The target is a P-II family nitrogen regulator from Nitrospirota, possibly a single domain of it, with the sequence: MKMIEAIIKPYKLDDVKEALVEIGVQGMTVSEVKGFGRQKGSKETYRGAEYTTDFIPKVKIELYVADNSVQKVVDTIVRSAKSGSVGDGKIFVSDISHVVRIRTGETGESAL

The starting design is a 93-residue minibinder with the sequence: SLEEALRELERVIQALPPRHRRHAYRRFRRALRNYQIAFGLRNLEGVLKHEQAREMYADMVQFFIRRYRRVRERIENGEGAQVEAEEEAEDAS

Backbone model:
Amino acid sequence: MKMIEAIIKPYKLDDVKEALVEIGVQGMTVSEVKGFGRQKGSKETYRGAEYTTDFIPKVKIELYVADNSVQKVVDTIVRSAKSGSVGDGKIFVSDISHVVRIRTGETGESAL
Amino acid sequence: SLEEALRELERVIQALPPRHRRHAYRRFRRALRNYQIAFGLRNLEGVLKHEQAREMYADMVQFFIRRYRRVRERIENGEGAQVEAEEEAEDAS
Repeated sequence: MKMIEAIIKPYKLDDVKEALVEIGVQGMTVSEVKGFGRQKGSKETYRGAEYTTDFIPKVKIELYVADNSVQKVVDTIVRSAKSGSVGDGKIFVSDISHVVRIRTGETGESAL
Repeated sequence: SLEEALRELERVIQALPPRHRRHAYRRFRRALRNYQIAFGLRNLEGVLKHEQAREMYADMVQFFIRRYRRVRERIENGEGAQVEAEEEAEDAS
């Protein structure tokens, strides 16, 4: 079992969600995050002082898949999140050693 | 500039047949809403005051320009029925 985390541009959220639903993904968690990159920081002024920030708002999608579905899901996210510009994001795939459905106590893939 | 990109986006969408224009505007508004929520901004004027927000907004506008230029090309190449089916599926989701 794998967890897939995708960090994407906020305006691509609906495209990615729709593409994932189309291939049968039924559940995902979305959160608002901020990312650091190699971009130069912006200067901002607050009460006469200048501040530089490198963090950019992004959206994180988390979902859990069977091992044999990982490539299909990753490929789908890549195609639907891509804009062709810097900052299109990244996908991380992790092993999940244990999962429990809270309502039923089911474990493993039956808990998905 | 961002102003020039916005005028180009408007021109590109207006060059589509009317059925496709409504879909294009709806898709852009949803993308813009997700963008504004992520940056915590209530309106476009706030977006333009921040360099990083302005840069991502411009990136979004350019992406939609490319998207709807491609849609127009597909319609001109005889794929109009396929485009309509895709838009109907997107509107239903």

The site centres on a helical stretch of the target, where Pro10, Tyr11 and Leu13 offer nonpolar surface among the charges of Lys12, Asp14, Asp15 and Glu18. Nearby target loops add Lys9, Ser83 and Ser85. The binder approaches with helices 2 and 4, placing its Ala31, Met56, Asp59, Met60 and Phe63 around target Tyr11, while its Arg27, Arg30 and Arg67 pair with the acidic residues. All structures here are predicted, and every binding outcome is computed from them rather than measured.

It would seem that aspartate in place of the binder's Phe63 leaves predicted affinity for the target higher. On helix 4, the phenylalanine lies against target Tyr11, Lys12 and Ser83. Aspartate still meets the tyrosine and serine and forms a salt bridge with the lysine, a charge pairing that may account for the gain. Binder Glu55 also comes to rest against target Lys40. This mutant becomes the best design so far.

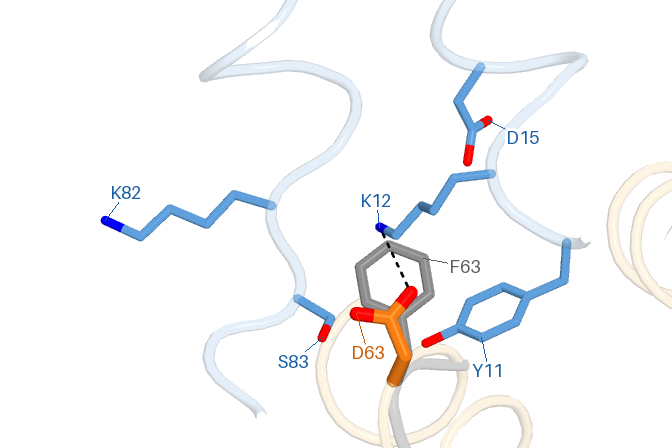
Aspartate (orange) in place of binder Phe63 (gray), with target Tyr11, Lys12, Asp15, Lys82 and Ser83 in blue. Dashes in these pictures mark polar contacts in a single prediction; the text follows the consensus of the predictions, so the two can differ.

Where the binder carries serine in place of Asn34, arginine in place of Gln52, isoleucine in place of Met56 and leucine in place of Met60, its predicted affinity falls steeply. Beforehand, the asparagine touches target Leu13 and hydrogen-bonds to target Asp14, and the glutamine meets target Asp54. Both methionines cover target Tyr11, with Met56 also reaching target Pro10. The mutant cannot be placed reliably on the target, and no single substitution can be blamed. All four are set aside.

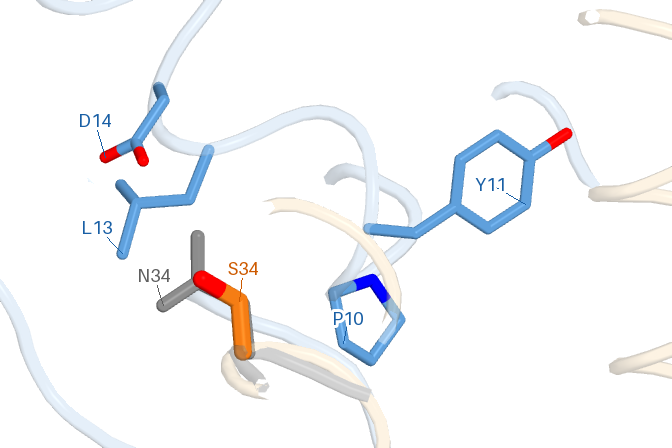
Serine in place of binder Asn34, with the mutant laid onto the earlier pose beside target Pro10, Tyr11, Leu13 and Asp14.

Asparagine in place of Lys49, when introduced into the best design so far, shifts modelled binding unfavorably. Neither side chain makes a lasting contact with the target from this helix 3 position. Binder Gln52 and Glu55 lose touch with target Asp54 and Lys40, respectively, so the effect may be indirect. The lysine is retained.

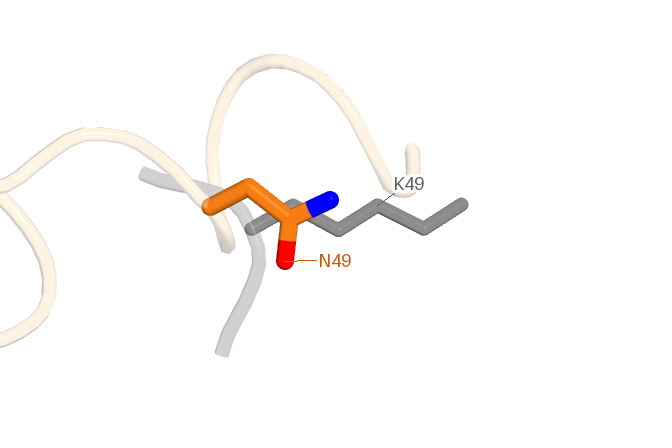
Asparagine in place of binder Lys49, with the earlier binder laid onto the new pose and no target residue close enough to draw.

With isoleucine in place of Ala31, asparagine in place of Phe39, tyrosine in place of Glu51 and methionine in place of Arg66, the binder's expected hold is far looser. In the parent design, the alanine sits against target Tyr11, the phenylalanine lies on target Pro57 and the arginine hydrogen-bonds to the backbone of target Ser83. The glutamate has no steady partner. No dependable complex emerges for the mutant. Crowding, lost nonpolar contact or the missing hydrogen bond could each contribute, and the set is dropped.

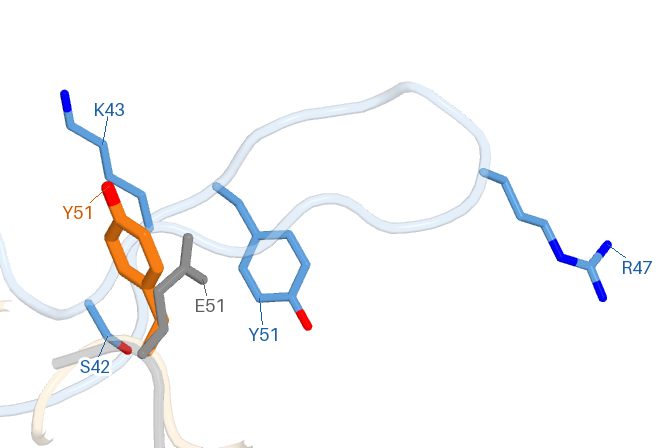
Tyrosine in place of binder Glu51, near target Ser42, Lys43, Arg47 and Tyr51.

The mutant with methionine in place of binder Arg67 is computed to be strongly destabilizing for binding. This helix 4 arginine forms a salt bridge with target Asp15, although it also lies near the like charge of target Lys12. Methionine removes both attraction and repulsion, and the binder's placement becomes uncertain. The salt bridge appears to be worth more than the repulsion costs, and Arg67 stays.

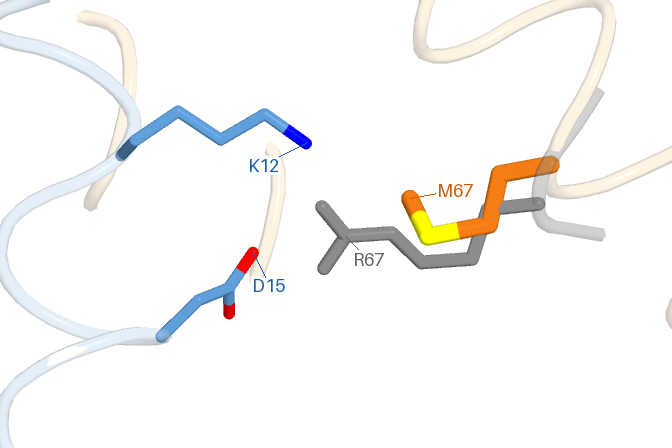
Methionine in place of binder Arg67, with target Lys12 and Asp15.

It would seem that arginine in place of binder Met60 leaves predicted affinity much lower. Methionine lays a flexible, nonpolar side chain against target Tyr11. Arginine would bring a positive charge into that packing, near target Lys12, which is a plausible cause, although the modelled complex is too uncertain to confirm it. Met60 is kept.

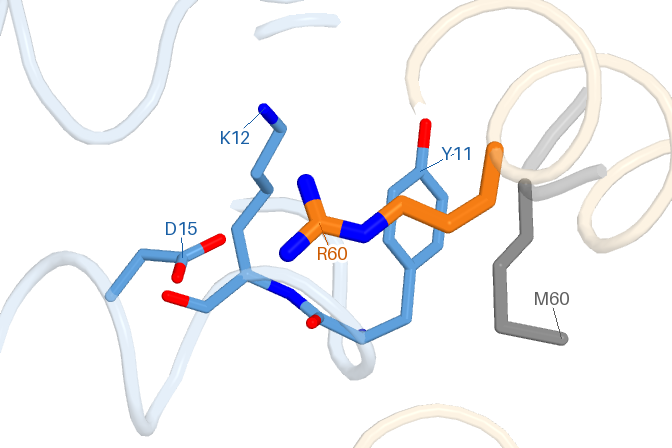
Arginine in place of binder Met60, with the mutant laid onto the earlier pose beside target Tyr11, Lys12 and Asp15.

Where the binder has valine in place of Tyr35, arginine in place of Ile37, phenylalanine in place of Met56 and glutamine in place of Asp63, its computed affinity drops sharply. Originally, the tyrosine only grazes target Pro10 and Tyr11, and the isoleucine just reaches target Glu32. The methionine and aspartate are more involved, both flanking target Tyr11 and the latter pairing with target Lys12. The mutant has no trustworthy bound arrangement and the four effects cannot be separated, so the design is left as it was.

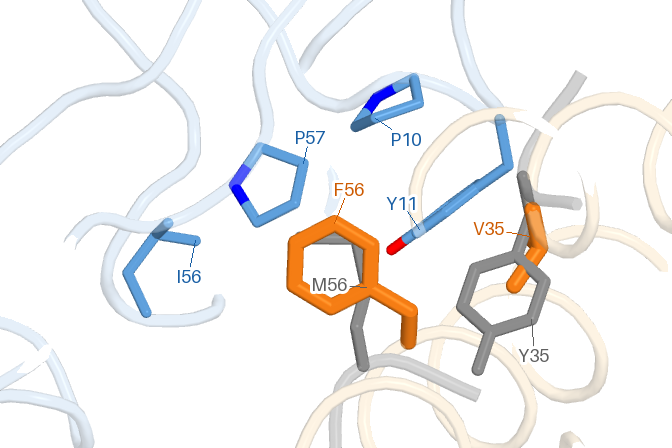
Phenylalanine in place of binder Met56 and valine in place of binder Tyr35, with target Pro10, Tyr11, Ile56 and Pro57.

Arginine in place of Ser93, when put into the best design so far, leaves predicted binding about where it was. The binder's terminal serine hardly reaches target Glu18, whereas arginine lies against it and forms a salt bridge. Meanwhile, binder Glu55 parts from target Lys40. An ion pair at a presumably mobile, solvated chain end may be worth little, and the substitution is not adopted.

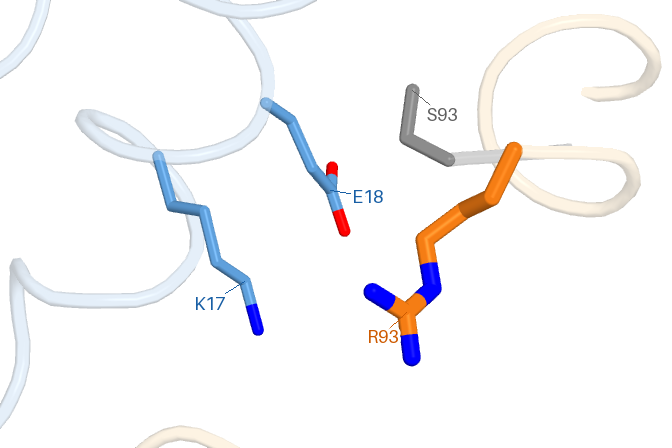
Arginine in place of binder Ser93, with target Lys17 and Glu18.

The effect of alanine in place of binder Arg67 is a looser predicted hold on the target. Alanine has neither the reach nor the charge to pair with target Asp15, and the binding geometry is again unresolved. Since both a long and a short neutral side chain fare worse here, the positive charge is probably what matters, and the arginine remains.

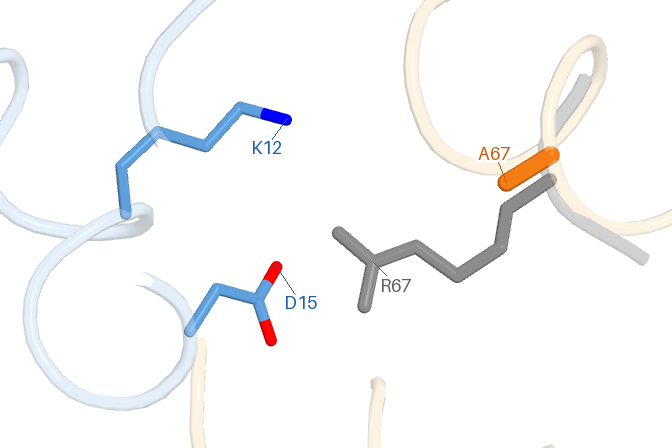
Alanine in place of binder Arg67, with target Lys12 and Asp15.

The mutant with arginine in place of binder Glu55 is predicted to be roughly neutral for binding. In this comparison, the helix 4 glutamate forms a salt bridge with target Lys40, while arginine merely brushes target Lys40, Gly41 and Ser42. Tolerance of a charge reversal suggests that this peripheral pair contributes little. The best design so far is unchanged.

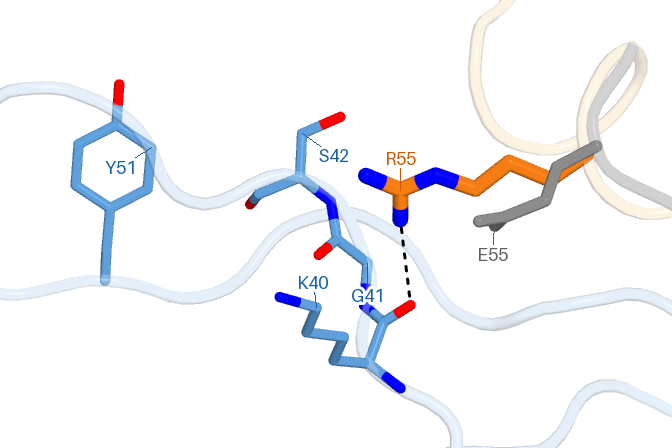
Arginine in place of binder Glu55, with target Lys40, Gly41, Ser42 and Tyr51.

Phenylalanine in place of binder Ala31 would seem to leave modelled affinity lower. From helix 2, the ring keeps alanine's contact with target Tyr11 and extends to target Asp15. Binder Ser93 gains a hydrogen bond to target Glu18, but binder Gln52 and Asp63 separate from target Asp54 and Ser83, respectively. A bulky nonpolar group may sit poorly beside a carboxylate and disturb the wider fit. Ala31 is retained.

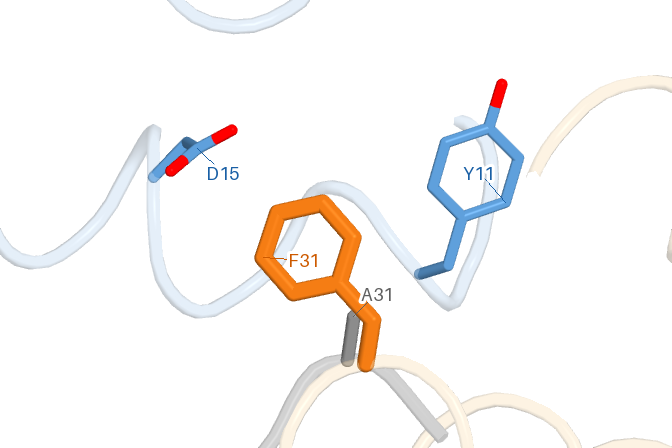
Phenylalanine in place of binder Ala31, with target Tyr11 and Asp15.

Where methionine stands in place of Asn34, the binder's expected affinity declines. Both side chains touch target Leu13, but methionine cannot reproduce the hydrogen bond to target Asp14. Binder Tyr35 also takes over from binder Met56 against target Pro10 and Tyr11, and binder Gln52 trades target Asp54 for a hydrogen bond to the backbone of target Phe55. Either the lost polar contact or this rearrangement could be responsible, and Asn34 stays.

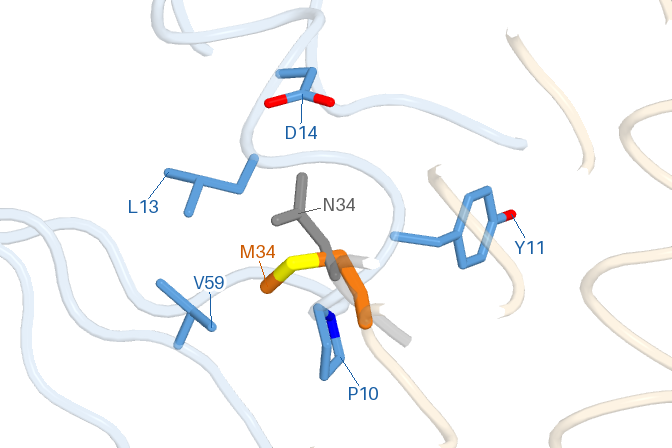
Methionine in place of binder Asn34, with target Pro10, Tyr11, Leu13, Asp14 and Val59.

Glutamine in place of Glu55, when introduced into the best design so far, leaves computed binding essentially unchanged. The salt bridge to target Lys40 disappears and glutamine finds no regular partner, again suggesting that the pair is dispensable. Binder Arg30 settles against target Asp14, while binder Asp59 loses its contacts with target Tyr11 and Ser85. The contacts do not explain why that loss is tolerated. This mutant is not carried forward.

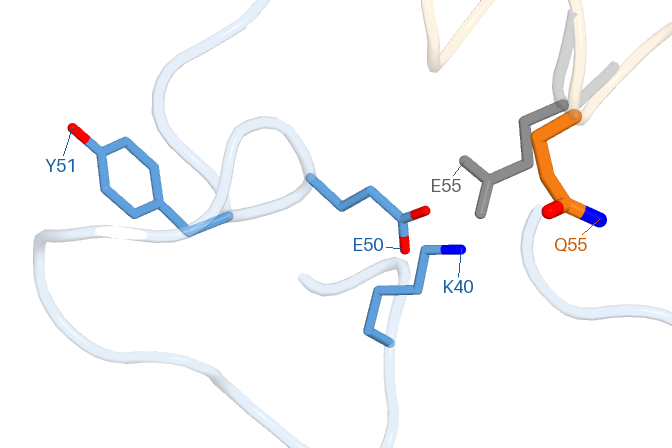
Glutamine in place of binder Glu55, with target Lys40, Glu50 and Tyr51.

With glutamine in place of Ser93, the binder's predicted hold is tighter. The longer side chain rests against target Glu18, which serine scarcely reaches, and binder Glu55 loses contact with target Lys40. Added packing may help, but arginine also reaches this glutamate without benefit, so contacts alone do not explain the preference. Gln93 joins Asp63 in the best design so far.

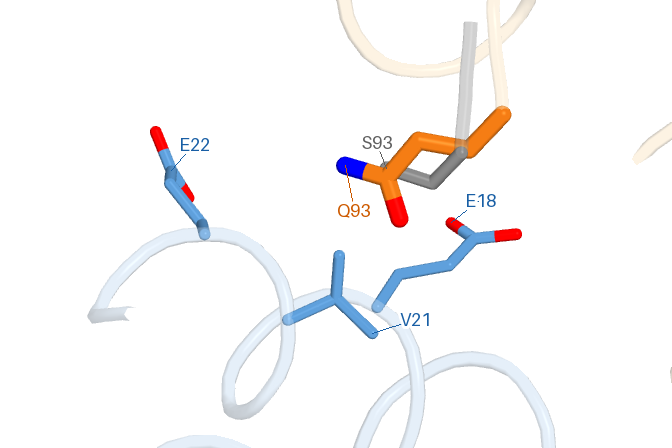
Glutamine in place of binder Ser93, with target Glu18, Val21 and Glu22.

The mutant with threonine in place of binder Asp63 is modelled as destabilizing for binding. Threonine stays against target Tyr11 and adds a hydrogen bond to it, but gives up target Lys12 and Ser83. Aspartate and phenylalanine each engage all three, which suggests that meeting the tyrosine alone is insufficient here. Threonine is not adopted.

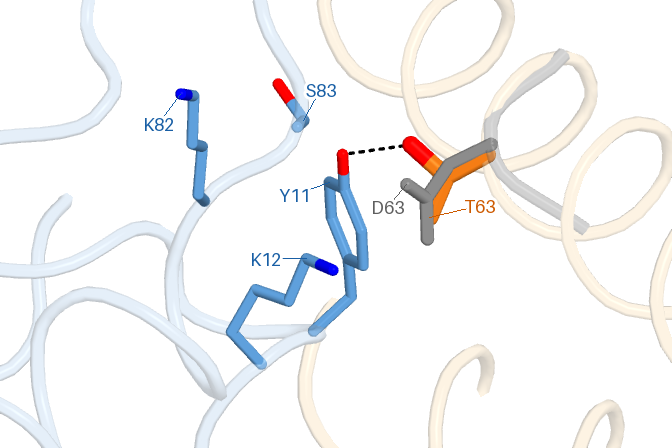
Threonine in place of binder Asp63, with target Tyr11, Lys12, Lys82 and Ser83.

It would seem that valine in place of binder Tyr35, made alone, leaves predicted affinity far higher. The large ring on helix 2 only skims target Pro10 and Tyr11, whereas valine nestles against the latter. The gain comes even though binder Ala31 and Asn34 lose their packing with target Tyr11 and Leu13, respectively, and binder Glu90 nears the like charge of target Glu18. A compact, branched side chain probably fits this space better, a benefit hidden when it came with three other substitutions. This mutant becomes the best design so far.

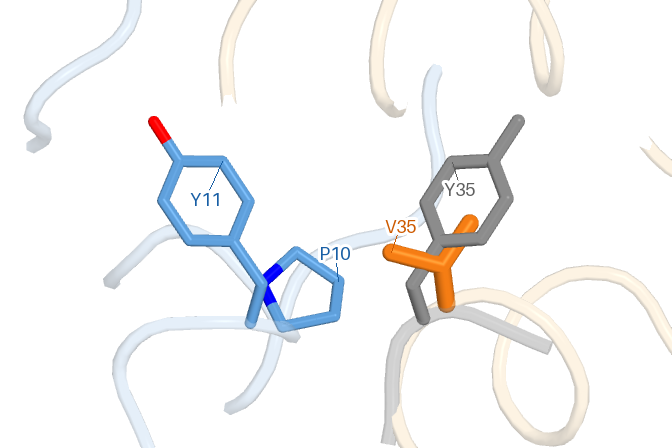
Valine in place of binder Tyr35, with target Pro10 and Tyr11.

Where the binder takes lysine in place of Arg27, isoleucine in place of Val35, asparagine in place of Lys49 and phenylalanine in place of Asp63, its predicted affinity climbs. Binder Lys27 preserves the salt bridges to target Asp15 and Glu18, Ile35 stays against target Tyr11, and position 49 still lacks a steady partner. Binder Phe63 exchanges the salt bridge with target Lys12 for packing. Elsewhere, binder Ala31 regains target Tyr11 and binder Asn34 engages target Leu13 and Asp14, while binder Arg30 loses its bridge to target Glu18. All four are carried forward and none can take individual credit, particularly as Asn49 and Phe63 were each the less favored residue in earlier comparisons.

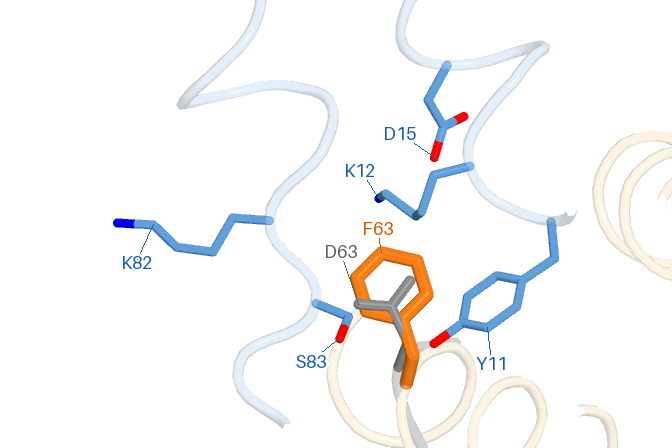
Phenylalanine in place of binder Asp63, with target Tyr11, Lys12, Asp15, Lys82 and Ser83.

Aspartate in place of Phe63, when introduced into this updated binder, leaves modelled binding about where it was. The salt bridge to target Lys12 returns and binder Glu55 meets target Lys40, but binder Asn34 lets go of target Leu13 and Asp14. These changes may offset one another, and aspartate's advantage appears to depend on the surrounding sequence. Phe63 is kept.

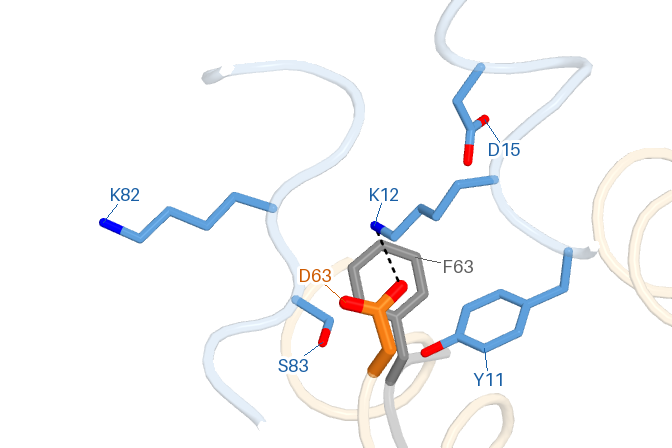
Aspartate in place of binder Phe63, with target Tyr11, Lys12, Asp15, Lys82 and Ser83.

The best design overall differs from the start by lysine in place of Arg27, isoleucine in place of Tyr35, asparagine in place of Lys49 and glutamine in place of Ser93. It is predicted to bind far better than the start, with a confidently modelled interface. Its sequence is: SLEEALRELERVIQALPPRHRRHAYRKFRRALRNIQIAFGLRNLEGVLNHEQAREMYADMVQFFIRRYRRVRERIENGEGAQVEAEEEAEDAQ

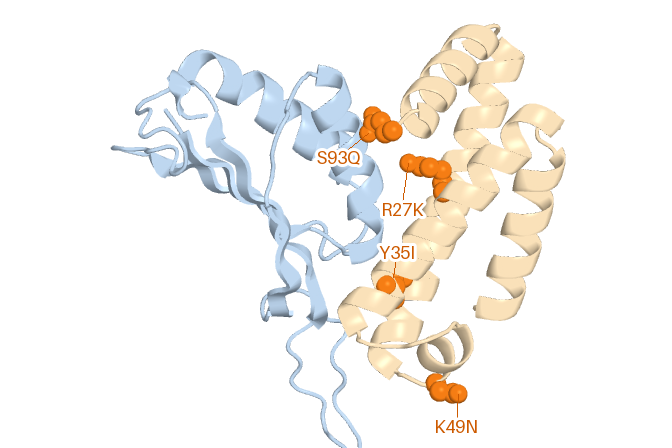
The whole final complex, with the target pale blue, the binder pale orange and the side chains that differ from the start as orange spheres.

Against this target, the predictions favor a close, largely nonpolar fit around target Tyr11. On the binder, that means a small Ala31, a branched aliphatic residue at position 35 (valine gives the largest isolated gain) and methionines at 56 and 60, although Met56 is never varied alone. Binder position 63 does best with phenylalanine or aspartate, which also reach target Lys12 and Ser83. Binder Asp59 ties together target Lys9, Tyr11 and Ser85, and binder Arg66 bonds to the backbone of target Ser83, but their individual worth is untested.

Along the target's acidic face, the predictions favor binder Arg67 opposite target Asp15 and binder Asn34 beside target Asp14, with basic residues at binder positions 27 and 30 supplying further salt bridges. Glutamine is preferred at the binder's C terminus near target Glu18, while binder position 55 accepts acidic, neutral or basic side chains. The binder changes to avoid, by these predictions, are removing the charge at 67, placing arginine at 60, using aromatic bulk at 31 or 35, and introducing methionine at 34 or threonine at 63.